# Ribonuclease P protein component and a nanobody: replacements at the interface

The target is the ribonuclease P protein component from a Planctomycetota bacterium; the binder is a nanobody. Residue numbers simply count along each chain.

Target sequence: METKKAIAGTGRTSANRLRPIERIQTSNEFEKVKRHGKRHRTDCLRINYLPTDREFSRLGLVVSRRHGNAVARNRIKRLIREAFRLTKNDLPCIYDIVLLPAGEPCELDEYLVTLRLFAAGLEPGQRSGGNRGAETSTD

Starting nanobody, the first parent: EVQLVESGGGLVQAGGSLRLSCAASGSIAGASAIGWYRQAPGKQRVVVASILGSGRTLYSNSVKGRFTISRDNAKNTVYLQMNSLKPEDTAVYYCWLIDSSYRFYWGQGTQVTVSS

Modelled complex:
């Protein structure tokens, strides 16, 4: 997507709600995105995404115990869901999108900017090798 | 709506420096993020550097340590200081802005060509 006047409904409107049917439901659906989708890795999110012919994009989250205790994981989930809810209508296509935290937990504004740049079609810069755990080994 | 106009591009030898400027038609002080991306011929648009609303700066690994993003809110201007330029830095450089409503704006671009 490339527009100089990409005016999207990024505010808090009814179109920005994240309904239960906008969530990826099954392990098979998550695996399909992982196997057949494209990858977009940033400092705070790994984004696996797959175009679909559905009427709306769907969100899957993978936040494991490696990302912290239950309180930390629930906070991360809430922030990423809020960021997706506010940016989903800016996506250039209908996608099934699986989001995973990367690196240290980020703040809401970082997740929002990350997803907004992704929606604008901008790739992150190239990554050199890193010493991160399993999160950095998926190239 | 915000208009962004880049300047300062040109031809430079490898190892050289350039400073890009981006003039905004309105205030940049409330932006959620401001930054630069570049696109080489036949390649994807790649984020180079960002300043978040918090003031935090982020760089792609390929430019970290060589490029510095900064801004002057009084002049509504964003800068990219590019040092130790390499031929692989050759691209059109675009300034971009994400406003407080998370709308995305970008300028016309300025060409940077680094000869070996």
């Amino acid at each position: 997507m490339e527009t100089k006047k990409a005016i999207a409904g990024t505010g808090r409107t009814s179109a920005n709600r994240l309904r239960p049917i906008e969530r990826i439901q099954t392990s098979n659906e998550f695996e399909k995105v992982k196997r057949h989708g494209k990858r977009h890795r940033t400092d705070c999110l790994r984004i696996n995404y797959l175009p679909t012919d559905r009427e709306f994009s769907r969100l899957g989250l993978v936040v494991s115990r490696r990302h912290g205790n239950a309180v930390a994981r629930n906070r991360i989930k809430r922030l990423i869901r809020e960021a997706f809810r506010l940016t989903k209508n800016d996506l250039p296509c209908i996608y099934d999108i699986v989001l995973l935290p990367a690196g240290e937990p980020c703040e809401l504004d970082e997740y929002l900017v990350t997803l907004r740049l992704f929606a604008a079609g901008l790739e992150p810069g190239q990554r050199s090798g890193g010493n991160r755990g399993a999160e950095t080994s998926t190239d | 709506e915000v208009q962004l106009v880049e300047s300062g591009g040109g031809l430079v030898q490898a190892g050289g420096s350039l400073r890009l400027s981006c003039a905004a038609s309105g205030s940049i002080a409330g932006a959620s993020a401001i930054g630069w991306y570049r696109q080489a011929p036949g390649k994807q648009r790649v984020v180079v550097a960002s300043i978040l609303g918090s003031g935090r700066t982020l760089y792609s690994n390929s430019v970290k340590g060589r490029f510095t993003i900064s801004r002057d809110n009084a002049k509504n201007t964003v800068y990219l200081q590019m040092n130790s330029l390499k031929p692989e830095d050759t691209a059109v450089y675009y300034c971009w802005l994400i406003d407080s409503s998370y709308r995305f704006y970008w300028g016309q671009g300025t060409q940077v060509t680094v000869s070996s």

The structures and the outcomes below all come from a structure prediction model, and no experiment has checked them.

## Trial 1: L52F + I98M + S101R + F104R

Q: Is the L52F + I98M + S101R + F104R variant of the starting nanobody worth synthesizing if the goal is tighter binding?

A: No, it is predicted to bind far worse, so the starting design remains the parent. There, L52 in CDR2 rests against target E110 and V113. In CDR3, I98 covers target V113, R116 and L117, F104 covers L117, A120 and L122, and S101 has no steady contact. The model cannot place the variant reliably, so its new contacts are unknown. A charged arginine probably suits the nonpolar surroundings of F104 poorly, but four replacements arrive together and none can be singled out.

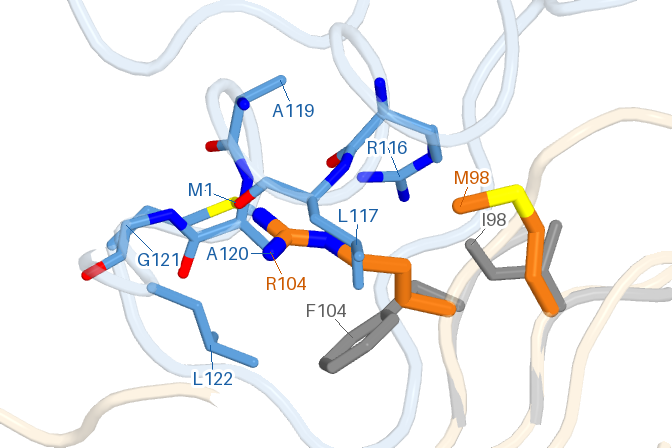
Close-up of F104R and I98M, with the variant laid onto the earlier design's pose: old side chains gray, new ones orange, and target residues, including R116, L117, A120 and L122, blue. Each close-up shows one of several predicted models, with close polar atoms joined by dashes; only those that persist from model to model count as bonds in the text.

## Trial 2: L52E + R56Y + S101H + Y102H

Q: Would the L52E + R56Y + S101H + Y102H variant hurt the binder's grip on the target?

A: Yes, the prediction is a much weaker grip, and the parent is unchanged. In the parent, L52 touches target E110 and V113, while R56, also in CDR2, forms a salt bridge with E110. Y102 in CDR3 sits against target L112, and its backbone hydrogen-bonds to R116. S101 makes no lasting contact. No trustworthy placement emerges for the variant. One likely problem is charge: L52E brings a negative side chain towards E110 just as R56Y removes a positive one. The histidines may matter too.

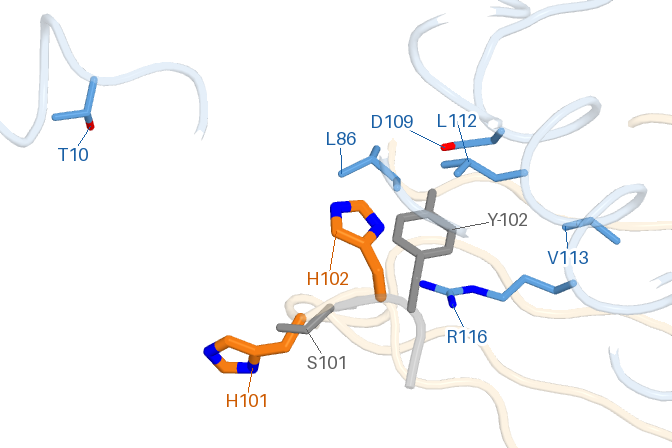
Close-up of Y102H and S101H, with target residues L86, L112, V113 and R116 among those drawn.

## Trial 3: R56N + I98M + F104K + Y105R

Q: Label the R56N + I98M + F104K + Y105R variant as gain, loss, or neutral with respect to binding.

A: Loss, and a large one by prediction; the starting design stays the parent. It holds R56 in a salt bridge with target E110, I98 over V113, R116 and L117, and F104 over L117, A120 and L122. Y105 in CDR3 only grazes target K4. The variant's position is too uncertain to read contacts from. Lysine at 104 probably pays a price for placing its charge beside nonpolar target side chains, though the other three replacements could share the blame.

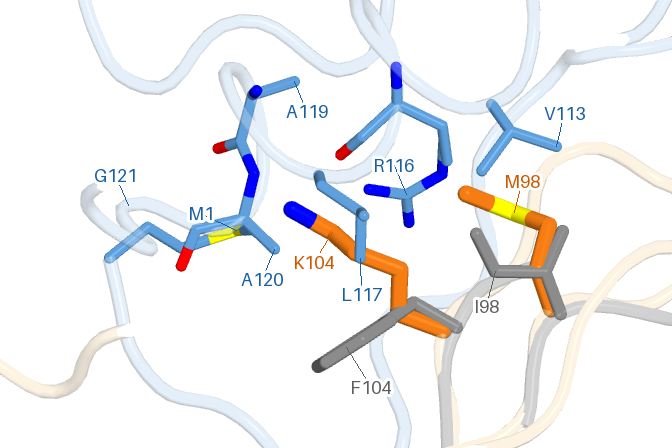
Close-up of F104K and I98M, with the variant laid onto the earlier design's pose and target V113, R116, L117 and A120 among the residues drawn.

## Trial 4: L52P

Q: Consider L52P. Does it raise, lower, or preserve binding to the target?

A: It lowers it, and by a wide margin in the prediction, so the parent is kept. This is a single replacement, so the loss belongs to position 52 itself. The parent's L52 lies in CDR2 against target E110 and V113. With proline there, the model no longer settles on a dependable arrangement. Proline's compact, rigid ring probably cannot reproduce leucine's reach.

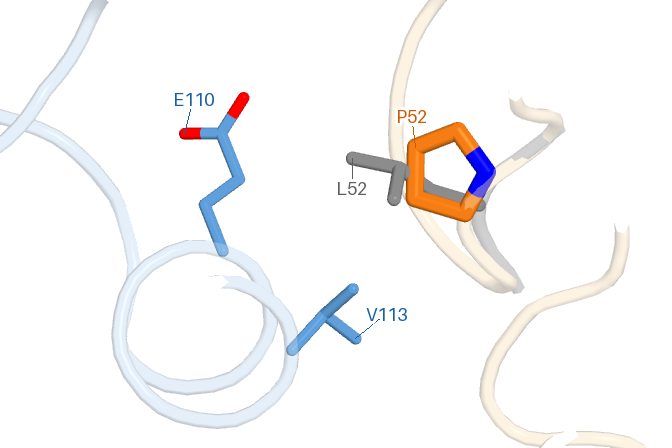
Close-up of L52P, with the variant laid onto the earlier design's pose and target E110 and V113 drawn.

## Trial 5: L52F + L58N + I98E + R103P

Q: Is the L52F + L58N + I98E + R103P variant worth synthesizing if the goal is tighter binding?

A: Probably not; it is predicted to bind far worse, and the parent does not change. Two of the replaced residues do real work in the parent: L52 against target E110 and V113, and I98 against V113, R116 and L117. The other two make only glancing contacts, L58 in CDR2 with target D43 and R103 in CDR3 with A8 and R116. The variant has no reliable placement. Glutamate at 98 might find R116, but its charge probably sits badly beside V113 and L117. The trial cannot separate that from the other replacements.

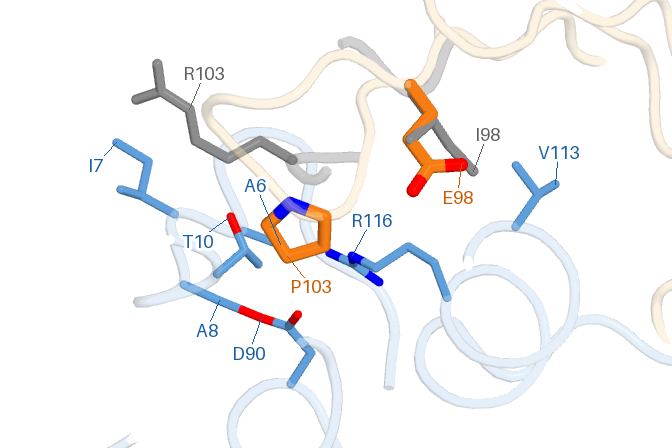
Close-up of I98E and R103P, with the variant laid onto the earlier design's pose and target A8, V113 and R116 among the residues drawn.

## Trial 6: L52N + S54F + F104L + Y105K

Q: Would the L52N + S54F + F104L + Y105K variant hurt the binder's grip on the target?

A: Yes, it is predicted to weaken binding greatly, and the parent stands. The nanobody now sits differently on the target. N52 merely brushes target D109, where L52 had held E110 and V113. L104 meets V113 and R116, whereas F104 had covered L117, A120 and L122. F54 in CDR2 and K105 make no steady contact, and the residues they replace had made only slight ones, with D109 and K4. Asparagine's small, polar side chain probably replaces leucine poorly beside V113, but the changed pose blurs any single cause.

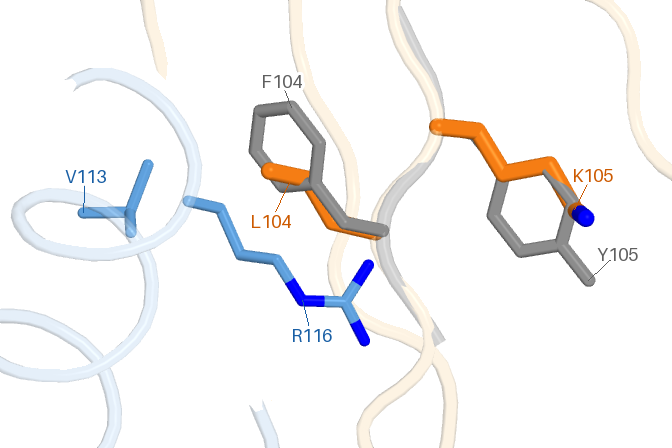
Close-up of F104L and Y105K, with the old binder laid onto the new pose and target V113 and R116 drawn.

## Trial 7: L52Y

Q: Label the L52Y variant as gain, loss, or neutral with respect to binding.

A: Gain, by prediction, and L52Y becomes the new parent. Y52 keeps the contacts that L52 had with target E110 and V113. Elsewhere, the binder's L58 now rests on target D43 and its W106 on M1. Tyrosine probably suits this spot because its aromatic ring can cover V113 while its hydroxyl tolerates the acidic neighbor E110. The contacts at 52 are the same as before, so they do not fully explain the improvement.

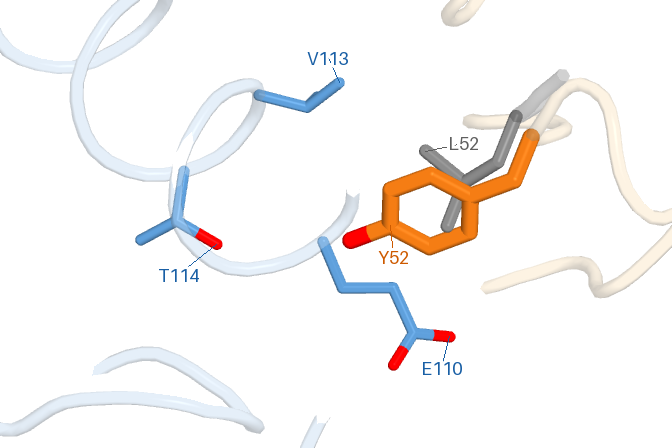
Close-up of L52Y, with target E110, V113 and T114 drawn.

## Trial 8: S32L + G53S + L58R + F104L

Q: Consider S32L + G53S + L58R + F104L. Does it raise, lower, or preserve binding to the target?

A: It is predicted to raise it, and all four replacements pass into the new parent. In CDR1, S32 had grazed V113; L32 now covers target D109, L112 and V113. R58 keeps L58's contact with D43 and adds salt bridges to D43 and E110. L104 retains F104's contacts with R116 and L117 but gives up A120 and L122. S53, like G53, has no steady contact. The binder also shifts, losing R56's salt bridge with D43 and W106's contact with M1. The likeliest help is arginine's positive charge near two target acids, though the trial does not isolate it.

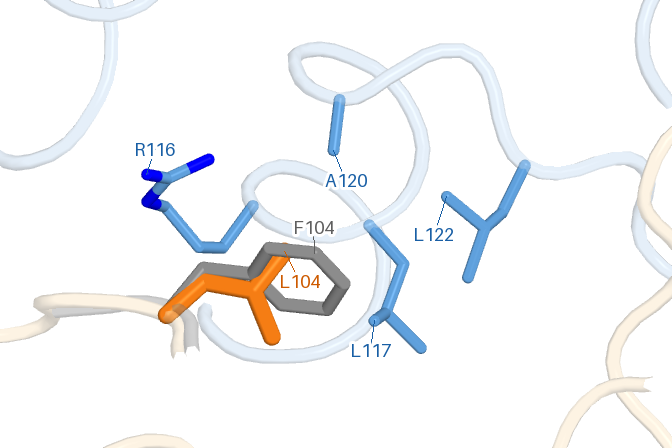
Close-up of F104L, with target R116, L117, A120 and L122 drawn.

## Trial 9: R103N

Q: Is the R103N variant worth synthesizing if the goal is tighter binding?

A: Probably not; predicted binding looks about the same, and the parent keeps R103. That arginine, in CDR3, has no steady contact with the target. N103 only skims target R116, although the binder shifts a little. With so little contact at 103 before or after, a flat result is unsurprising.

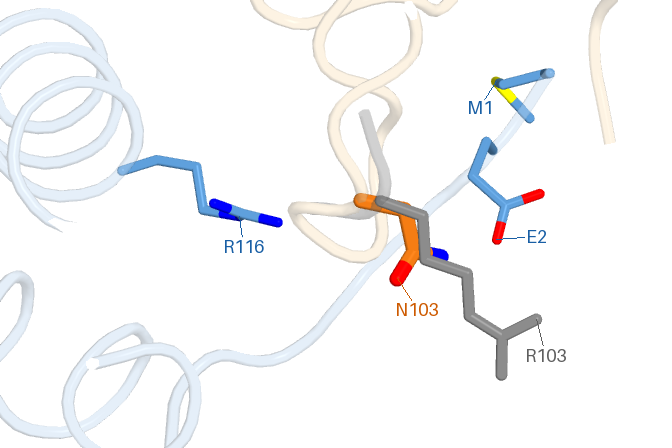
Close-up of R103N, with target M1, E2 and R116 drawn.

## Trial 10: A29S

Q: Would the A29S variant hurt the binder's grip on the target?

A: No, binding is expected to hold steady, and the parent remains as it is. Position 29 is in CDR1, and neither A29 nor S29 makes a lasting contact with the target. A small polar side chain in place of a small nonpolar one probably matters little there.

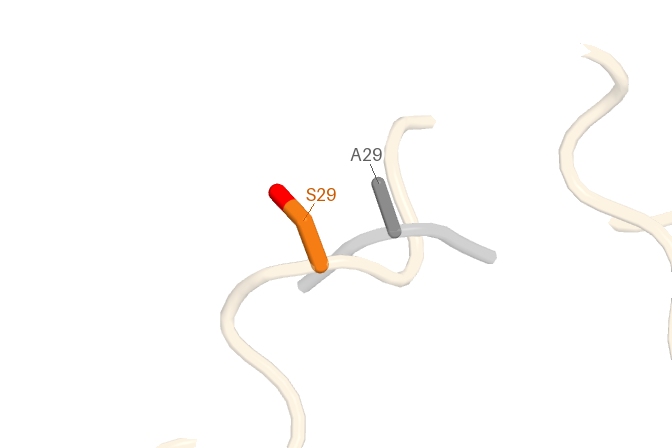
Close-up of A29S, where no target residue is close enough to be drawn.

## Trial 11: Y59I + I98G + Y102F + L104R

Q: Label the Y59I + I98G + Y102F + L104R variant as gain, loss, or neutral with respect to binding.

A: Loss, predicted to be large, so the parent is retained. The binder adopts a different pose. The backbone hydrogen bond from Y59 in CDR2 to target Q126 is absent with I59. G98 only grazes L117, where I98 had covered V113, R116 and L117. F102 sits against R116 and L117 instead of L86 and L112, and R104 keeps L117 but not R116. Glycine's lack of a side chain probably costs packing at 98, but this group of replacements cannot show how much.

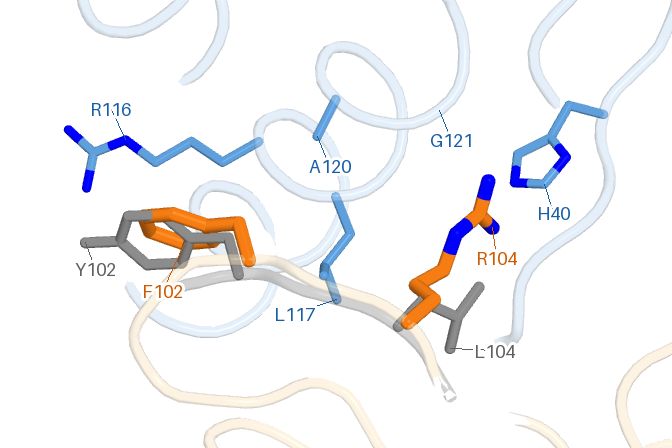
Close-up of Y102F and L104R, with the old binder laid onto the new pose and target R116, L117 and A120 among the residues drawn.

## Trial 12: Y52W

Q: Consider Y52W. Does it raise, lower, or preserve binding to the target?

A: It is predicted to lower it severely, and the parent keeps Y52. W52 still meets target E110 and V113 but loses D109. The binder's V47 and L104 both lose contact with L117, and R56 loses E110. Since this is a lone replacement, the loss traces to position 52. Tryptophan's greater bulk is a plausible reason, because being aromatic is evidently not enough.

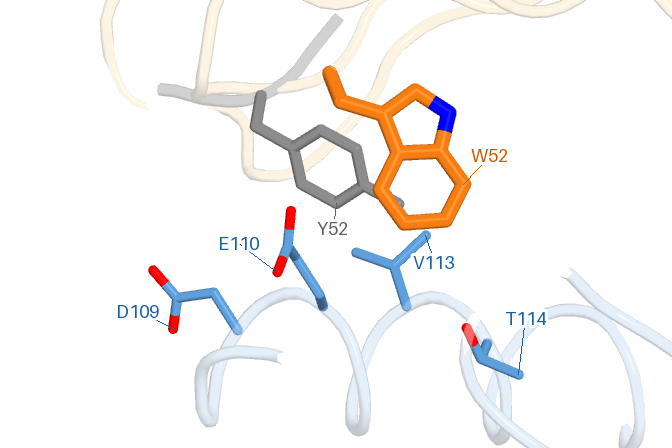
Close-up of Y52W, with target D109, E110, V113 and T114 drawn.

## Trial 13: A33G + I98V + Y102R + R103N

Q: Is the A33G + I98V + Y102R + R103N variant worth synthesizing if the goal is tighter binding?

A: Yes, likely worth it: the prediction is better binding, and all four replacements enter the new parent. R102's side chain hydrogen-bonds to the backbone of target L86, and its own backbone still bonds to R116, though contact with L112 is gone. N103 rests on I7 and its side chain bonds to the backbone of A8. V98 keeps V113 and R116 but drops L117, and G33 in CDR1 only skims V113. As the binder shifts, E1 gains a salt bridge with target K5 and Q3 a hydrogen bond to T3. Added polar contacts may explain the gain; R103N alone had been neutral.

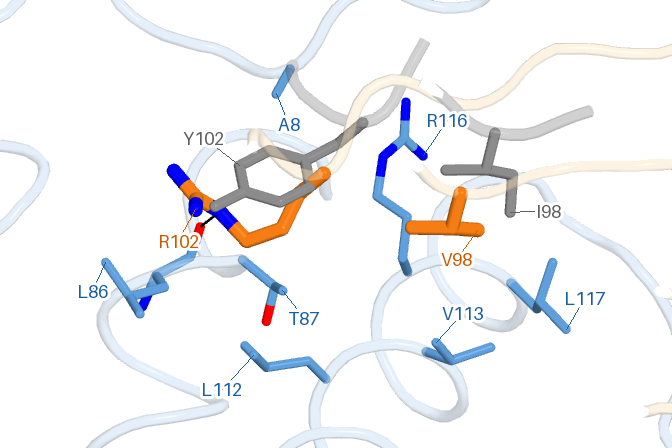
Close-up of Y102R and I98V, with target A8, L86, L112, V113 and R116 among the residues drawn.

## Trial 14: G33W + Y52W + S54N + L104V

Q: Would the G33W + Y52W + S54N + L104V variant hurt the binder's grip on the target?

A: Yes, it is predicted to weaken binding heavily, and the parent is unchanged. In that parent, Y52 contacts target E110 and V113, and S54 hydrogen-bonds to D109 through both backbone and side chain. L104 pairs with A6 backbone to backbone and leans on L117, while G33 barely meets V113. The variant cannot be placed with confidence. Tryptophan's bulk at 52 is again a plausible burden, but the other three replacements are not cleared.

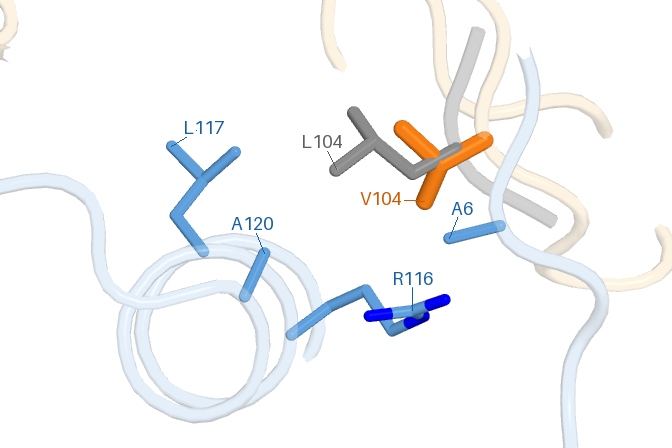
Close-up of L104V, with the variant laid onto the earlier design's pose and target A6, R116, L117 and A120 drawn.

## Trial 15: L32S + Y52L + S53N + L104P

Q: Label the L32S + Y52L + S53N + L104P variant as gain, loss, or neutral with respect to binding.

A: Loss, and a large one by prediction; the parent stays. S32 skims V113, where L32 had rested on L112. L52 still reaches D109, E110 and V113. N53 only grazes D109, losing the backbone and side-chain hydrogen bonds that S53 made there. P104 touches R116 but loses L117 and the backbone pairing with A6. The binder shifts, and E1's salt bridge with K5 and Q3's bond to T3 disappear. Serine is probably too small and polar to replace leucine at 32, though the loss is shared among four replacements.

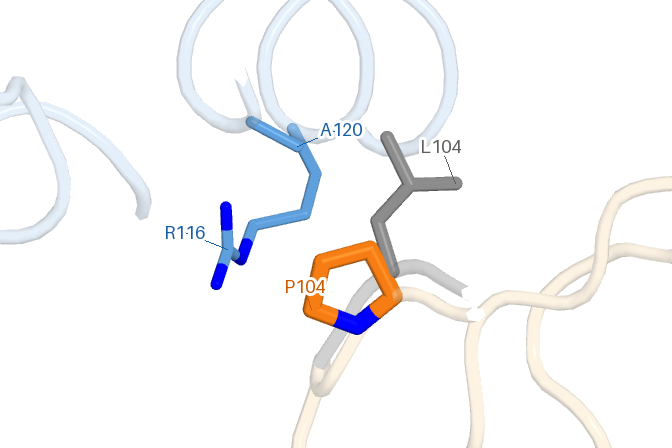
Close-up of L104P, with the old binder laid onto the new pose and target R116 and A120 drawn.

## Trial 16: G33F + S53T + S54F + R58N

Q: Consider G33F + S53T + S54F + R58N. Does it raise, lower, or preserve binding to the target?

A: It is predicted to lower it by a large margin, and the parent is kept. There, S53 and S54 each hydrogen-bond to target D109 through backbone and side chain, R58 contacts D43 and forms a salt bridge with E110, and G33 only skims V113. The variant yields no dependable pose. Asparagine carries no charge, so N58 cannot replace that salt bridge, a likely but unisolated cost.

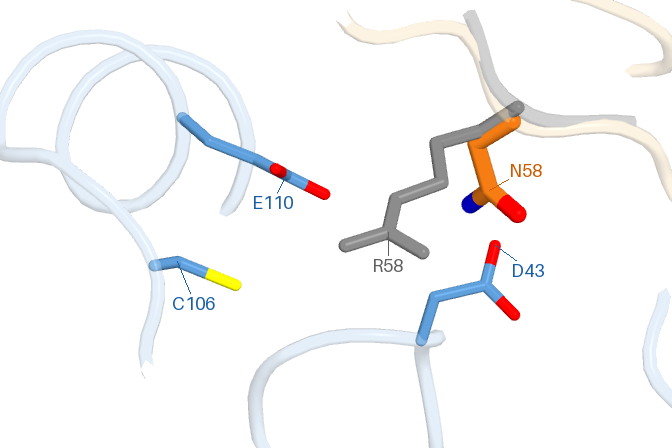
Close-up of R58N, with the variant laid onto the earlier design's pose and target D43, C106 and E110 drawn.

## The final design

The best design overall is the parent made in trial 13. It is predicted to bind far better than the starting nanobody, and its modelled interface is confident.

Final nanobody: EVQLVESGGGLVQAGGSLRLSCAASGSIAGALGIGWYRQAPGKQRVVVASIYSSGRTRYSNSVKGRFTISRDNAKNTVYLQMNSLKPEDTAVYYCWLVDSSRNLYWGQGTQVTVSS

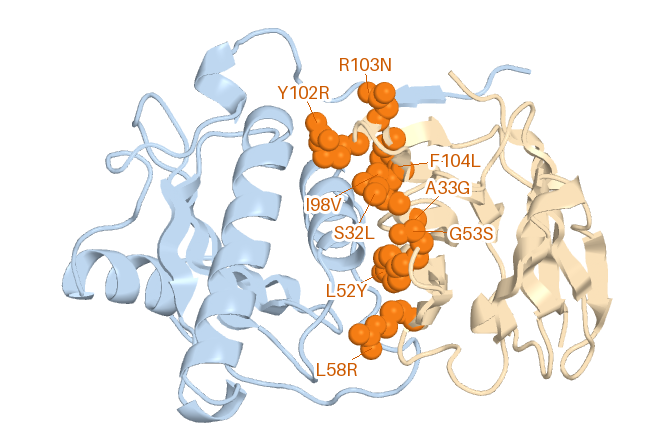
The whole final complex, with the target pale blue, the binder pale orange, and the side chains that differ from the start shown as orange spheres.

## What this target wants from a binder

The predictions favor tyrosine at binder position 52, facing target E110 and V113. This is the best-supported lesson, because L52Y gains alone while L52P and Y52W each lose alone.

Nearby, they favor a positive charge at 58, close to target D43 and E110. Arginine arrives in a winning group, and asparagine appears only in losing ones. Serines at 53 and 54 suit D109 in the final model; their replacements by asparagine, threonine or phenylalanine all belong to losing groups.

Around target L112, V113, R116 and L117, nonpolar side chains look best: leucine at 32, valine or isoleucine at 98, and leucine or phenylalanine at 104. Charge at 98 or 104 is best avoided, though it was never tested alone. Nonpolar character is no guarantee either, since I98M and L104V also sit in losing groups. Position 33 seems to prefer a small residue, with the same doubt about grouped replacements.

At the other end of CDR3, R102 and N103 offer polar contacts to L86 and A8. N103 is neutral alone, so its value may depend on its partners. Framework residues also contribute: E1 meets K5, W106 pairs with K4, and R45 and V47 meet L122 and E123. None of these was replaced, so the safest course is to leave them alone.